# Substitutions in a minibinder against aspartate 1-decarboxylase

The target is aspartate 1-decarboxylase.

Target sequence: MNITLLKSKIHRASVTEARLDYIGSISIDEKLLQASGILEYEKVQVVNVNNGARFETYTIATQEEGVVCLNGAAARLAEVGDKVIIMSYADFNEEEAKTFKPKVVFVDENNTATKITNYEKHGAIF

Starting binder sequence: NVERLRQEIRELEGHIARVQQRIREQPGDEREHARERAEETEAAGGNLSPEQRAQFARDIRRDPRTMIQRKAQLAELQAELAKTRRALAAAQ

Predicted starting complex, target first:
Amino acid sequence: MNITLLKSKIHRASVTEARLDYIGSISIDEKLLQASGILEYEKVQVVNVNNGARFETYTIATQEEGVVCLNGAAARLAEVGDKVIIMSYADFNEEEAKTFKPKVVFVDENNTATKITNYEKHGAIF
Amino acid sequence: NVERLRQEIRELEGHIARVQQRIREQPGDEREHARERAEETEAAGGNLSPEQRAQFARDIRRDPRTMIQRKAQLAELQAELAKTRRALAAAQ
């Protein structure tokens, strides 16, 4: 039996851009993708903390530092400056699920990672 | 169709108003903000006190790109509103 778990989360990133005329996606600073373990083109759920909007899209990596850009129709769901939670999920078998821990990334106002929780790597047990 | 276009116009108008308000609340020339930060760092000899670090962190919330991107978002919403109003007029 497979169980869907939170794989990774970027917590309260600031929307830096919203472009109606771009192809639908979310463009994210590659350093933030690397810190969170989210791949380019990975499906993510996005929740807008400011207005409660919730949608799914896929990621695009950008080299522009601190960028979180909502592209296409998603741009209607946010204003520049809104805070979003970006989450990826994965399916695990029961054995994987018992020990899996999500990676959670906290950011500052410039979308720079300030704290990364990675239960598999730190050697401390929660 | 007419009902859908009217709803879209209301949504765009609300969105535009919220973006305009955020632009009014975000002060300053982005170059002026960058100059202020540079001056504070120089005055501290490259070493900032805890209070200076806290002030610098608060000032960083005024990322120069934010104003540029809010204005870009506003322009796109205004163009979309104009397009939607023309579509409504044609449907009536």

All structures and binding outcomes here are computed predictions, not measurements.

## The second helix and the target loop at L20

Mutant 1 changes the binder's R to Y at position 61 and E to F at position 76. The predicted result for binding is a large loss relative to the starting design, which remains the running best. R61 has no steady contact, but E76 forms a salt bridge with target R19 and a hydrogen bond to the backbone of target L20. Phenylalanine can make neither, which may explain why the mutant has no reliable pose.

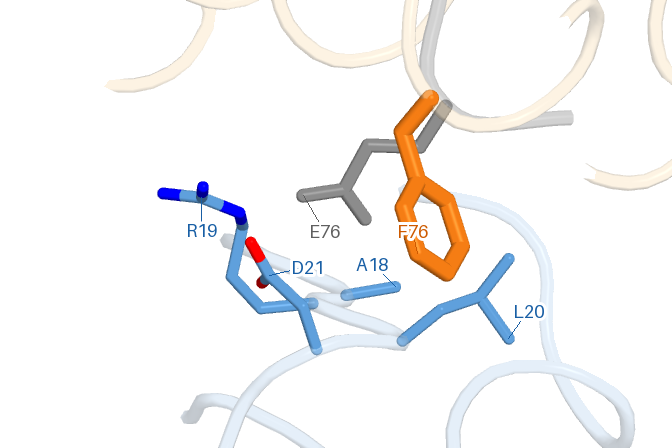
E (gray) to F (orange) at position 76, overlaid on the earlier pose, with target R19, L20 and D21 in blue. Here and below, any dashes link polar atoms that lie close in one sampled model; the text follows the consensus of the predictions, so the two can differ.

Mutant 2 changes E to K at position 36 and E to D at position 76. It is predicted to bind better and becomes the running best. Position 36 makes no steady contact either way. The shorter D76 keeps both polar links but stops packing against target R19, which binder A72 now touches. Binder L12 settles against target R76 as binder E80 loses its salt bridge there. Neither substitution can be credited alone.

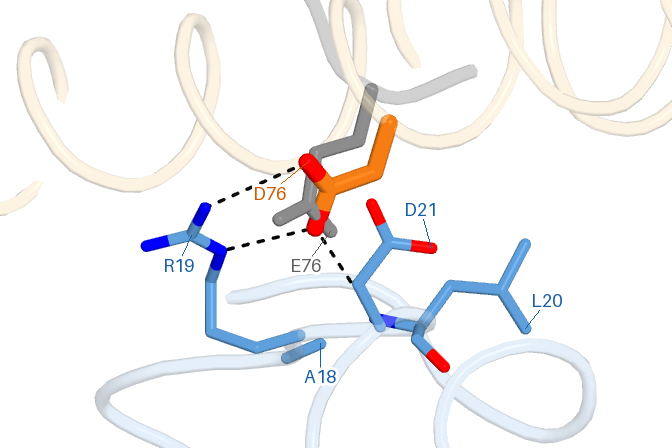
E to D at position 76, beside target R19, L20 and D21.

## Both helices around target E79 and V80

Mutant 3 combines R to V at position 18, Q to H at position 73 and E to L at position 80. The set is strongly unfavorable for predicted binding, and no dependable pose emerges. In the running best, R18 pairs with target E79, E80 rests on target L20, and Q73 hydrogen-bonds to the target backbone at A75, A78 and V80. Valine lacks the charge, and histidine may not match the amide's geometry.

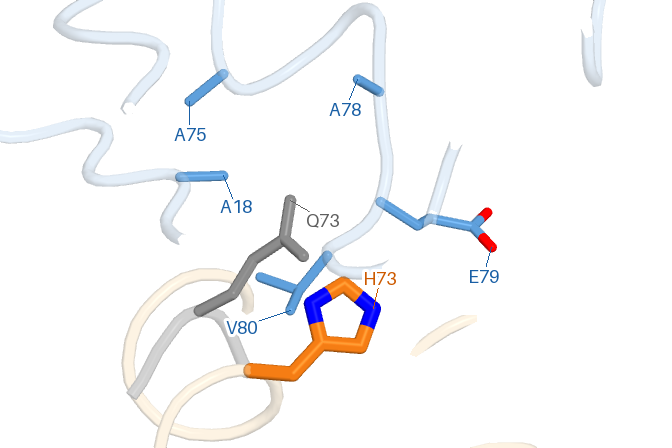
Q to H at position 73, overlaid on the earlier pose, with target A75, A78 and V80.

Mutant 4 changes E to D at position 8 and Q to G at position 69. Modelled binding shows a large loss, with no trustworthy placement. E8 forms a salt bridge with target R76, while Q69 lies against target T16, E17 and V80. Glycine removes that side chain and may also destabilize the helix.

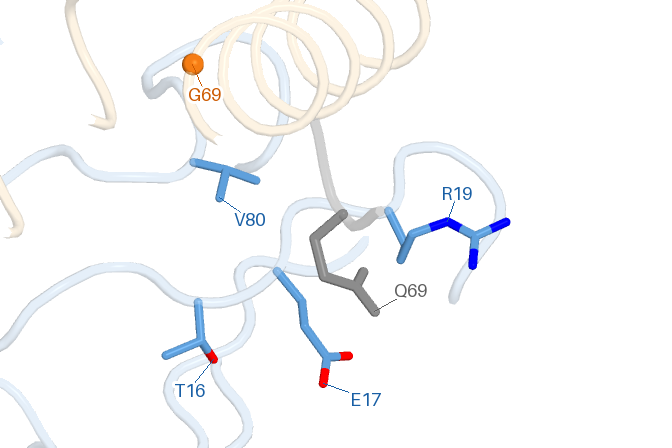
Q to G at position 69, overlaid on the earlier pose, with target T16, E17 and V80.

Mutant 5 changes E to D at position 8, D to S at position 59 and A to V at position 72. It is expected to bind far better, and all three substitutions carry forward. D8 gives up the salt bridge and only grazes target R76, while S59 newly brushes target N110. V72, like the alanine, lies against target R19, and its extra methyl groups may cover the arginine's hydrocarbon stem more fully.

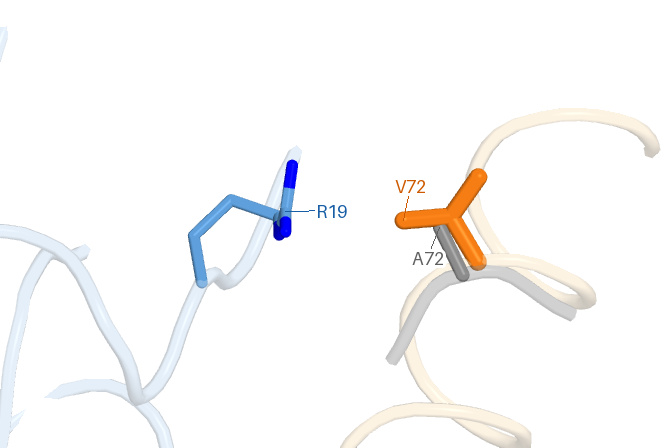
A to V at position 72, beside target R19.

## The second helix toward target N110

Mutant 6 changes Q to N at position 55 and Q to G at position 69. The pair is strongly unfavorable for computed binding and leaves the pose uncertain. Q55 has no steady contact to lose. Both mutants with G69 fare badly, which suggests that the glutamine's fit against target T16, E17 and V80 matters.

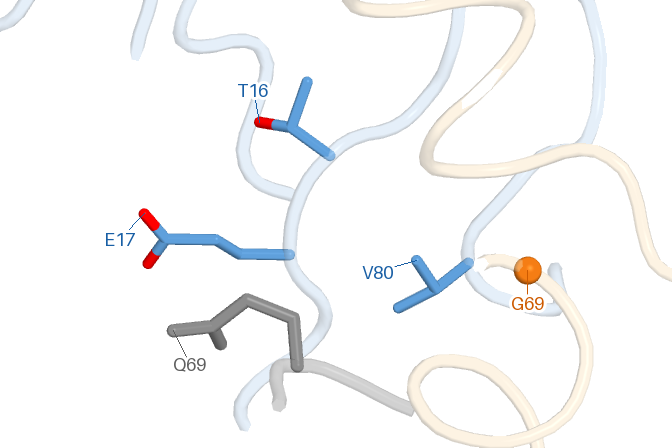
Q to G at position 69, superimposed on the earlier pose, near target T16, E17 and V80.

Mutant 7 changes F to H at position 56 and I to K at position 68. The predicted result is a gain in binding, making this the running best. Neither position holds a target contact before or after, so direct contacts do not explain it. Nearby, the binder's Q55 backbone gains a hydrogen bond to target N110, and R58 engages target N110 and T112, while binder R65 releases the backbone of target E65.

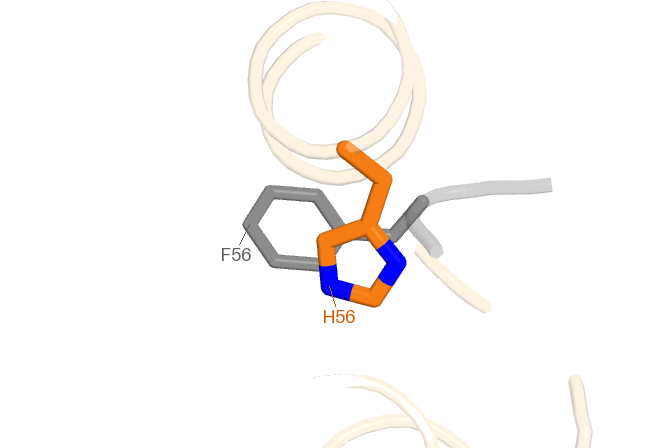
F to H at position 56, with the old binder overlaid on the new pose and no target residue close enough to draw.

Mutant 8 changes R to K at position 22, Q to N at position 55 and S to T at position 59. It is predicted to bind about equally and is not kept. K22 touches target E79 but loses the arginine's salt bridges to target E79 and D82. N55 and T59 both hydrogen-bond to target N110, so gains and losses may cancel.

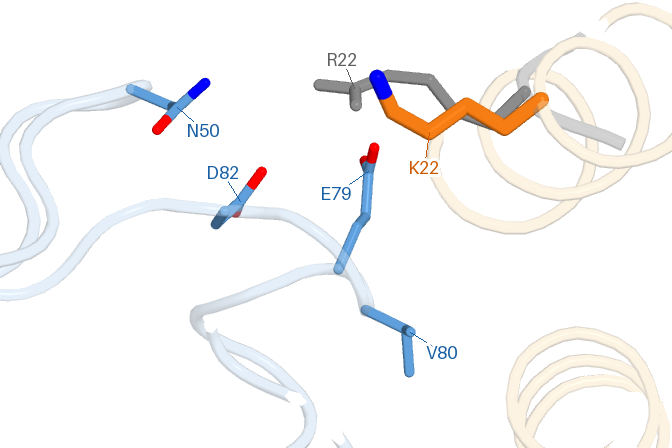
R to K at position 22, beside target E79 and D82.

## The target surface from T16 to D21

Mutant 9 changes R to L at position 18 and Q to L at position 69. The pair is unfavorable for modelled binding. L18 still leans on target E79 but cannot pair with its charge, and L69 retains target E17 while losing target T16 and V80. Hydrophobic contact alone seems a poor replacement for these polar side chains.

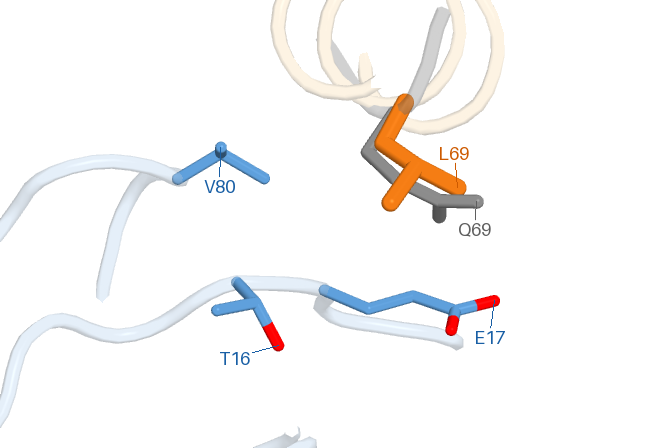
Q to L at position 69, beside target T16, E17 and V80.

Mutant 10 changes Q to E at position 7 and D to E at position 76. Predicted binding is at parity with the running best, which stays. Position 7 remains without a steady contact. E76 preserves the salt bridge to target R19 and the hydrogen bond to the backbone of target L20, so either acid appears to serve here.

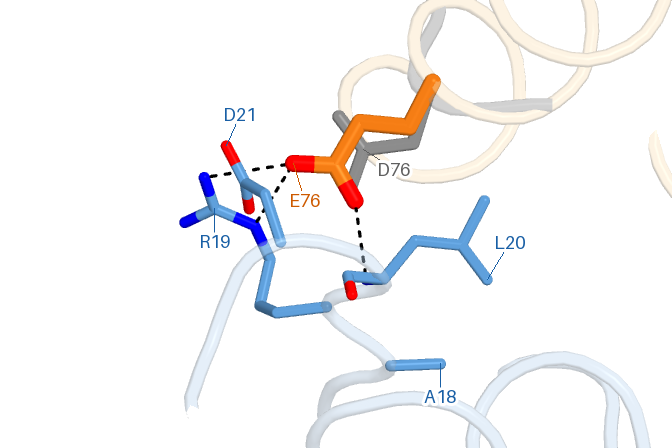
D to E at position 76, beside target R19, L20 and D21.

Mutant 11 changes V to A at position 72 and D to E at position 76. It is expected to bind far worse and cannot be placed reliably. Because mutant 10 tolerates E76, the likely cause is the loss of valine against target R19. This also points to V72 as a contributor in mutant 5.

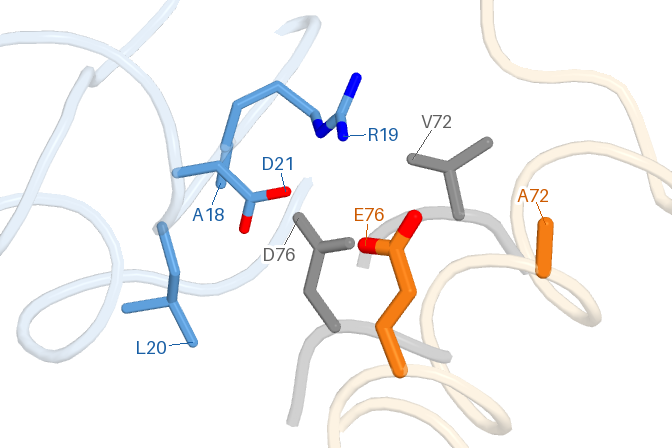
V to A at position 72 and D to E at position 76, overlaid on the earlier pose, with target R19 and L20.

## Charged target residues and their neighbors

Mutant 12 changes H to D at position 15 and R to K at position 62. Together they are strongly unfavorable for predicted binding, with no settled pose. H15 lies against target R76 and E79 and bonds to the backbone of target A78, while R62 engages target E109 and N110. Aspartate may repel target E79, and lysine offers fewer hydrogen-bonding options than arginine.

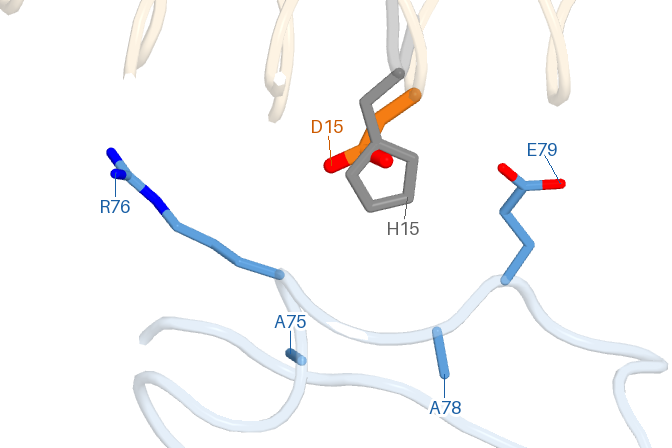
H to D at position 15, overlaid on the earlier pose, with target R76, A78 and E79.

Mutant 13 changes L to N at position 12, R to K at position 58 and E to D at position 80. The computed result is a large loss of binding, and the pose is unresolved. Binder L12 and E80 both hold target R76, by packing and by charge respectively, and R58 bonds to target T112. The replacements may fall short of these partners, though their effects cannot be separated.

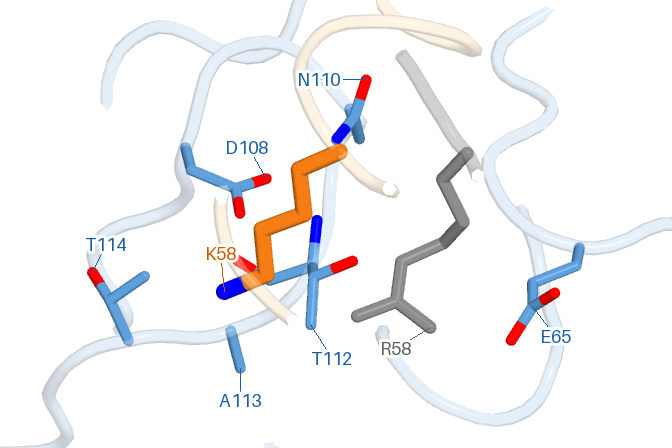
R to K at position 58, overlaid on the earlier pose, with target N110 and T112.

Mutant 14 changes L to Q at position 12 and D to L at position 76. It is modelled to bind far worse, without a credible pose. Glutamine puts a polar group where leucine meets target R76. L76 cannot make the acid's polar links to target R19 and L20, echoing the phenylalanine of mutant 1.

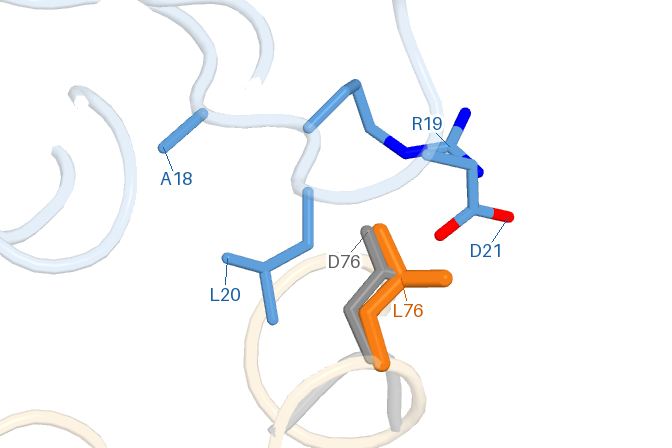
D to L at position 76, overlaid on the earlier pose, with target R19, L20 and D21.

Mutant 15 changes R to S at position 22 and R to A at position 62. The pair is strongly unfavorable for predicted binding. S22 only skims target E79, and A62 has no steady contact. Salt bridges to target E79, D82 and E109 all disappear, which probably accounts for the loss.

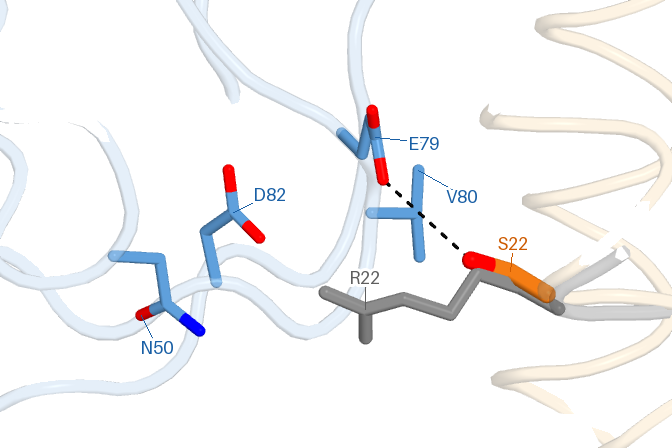
R to S at position 22, beside target E79 and D82.

Mutant 16 changes R to E at position 70 and L to F at position 77. Computed binding shows a large loss, with no dependable placement. R70 rests on target V80 and bonds to its backbone, whereas glutamate's charged side chain cannot donate a hydrogen bond. L77 scarcely reaches target L20, so the ring's effect is unclear.

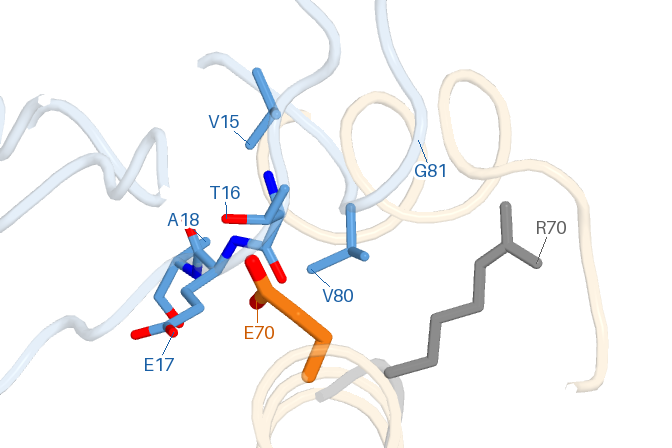
R to E at position 70, overlaid on the earlier pose, with target E17, V80 and G81.

Mutant 17 changes R to Y at position 22 and Q to H at position 69. It is predicted to bind far worse, and its pose is uncertain. Tyrosine cannot replace the salt bridges to target E79 and D82, and histidine may fit less well than glutamine against target T16, E17 and V80.

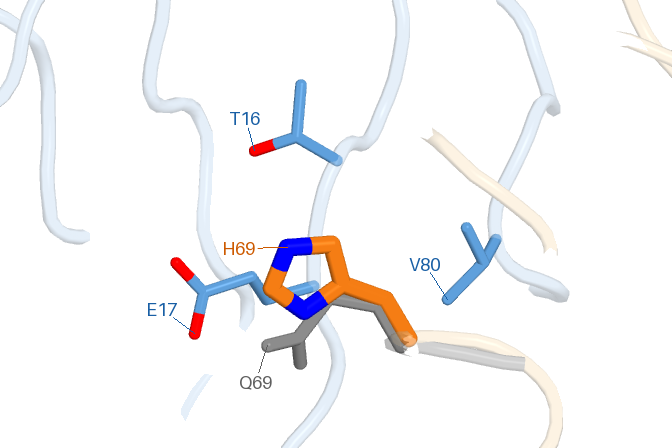
Q to H at position 69, with target T16, E17 and V80.

## The interface as a whole

The overall best is mutant 7, predicted to bind far better than the start, with a confidently modelled interface. It carries D8, K36, H56, S59, K68, V72 and D76.

Final binder sequence: NVERLRQDIRELEGHIARVQQRIREQPGDEREHARKRAEETEAAGGNLSPEQRAQHARSIRRDPRTMKQRKVQLADLQAELAKTRRALAAAQ

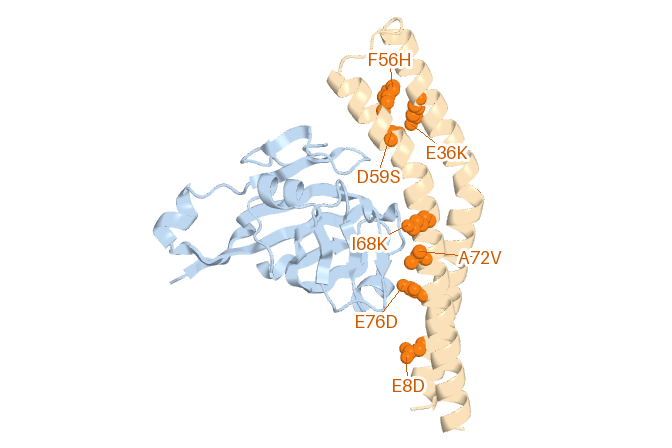
The final complex, with the target pale blue, the binder pale orange and side chains that differ from the start as orange spheres.

On the binder's first helix, the predictions favor L12 and H15 against target R76, and arginines at positions 18 and 22 facing the acidic patch of target E79 and D82. On the second, they favor Q69, R70 and Q73 around target V80, valine at 72 against target R19, and either acid at 76. Binder E80 pairs with target R76, while R58, R61 and R62 extend the interface to target E65, E109, N110 and T112.

The predictions disfavor glycine at 69, alanine at 72, hydrophobic residues at 76, polar residues at 12, acids at 15 or 70, and removing the charge of interface arginines. Every mutant combines substitutions, so these preferences are inferences, best supported at positions 69, 72 and 76.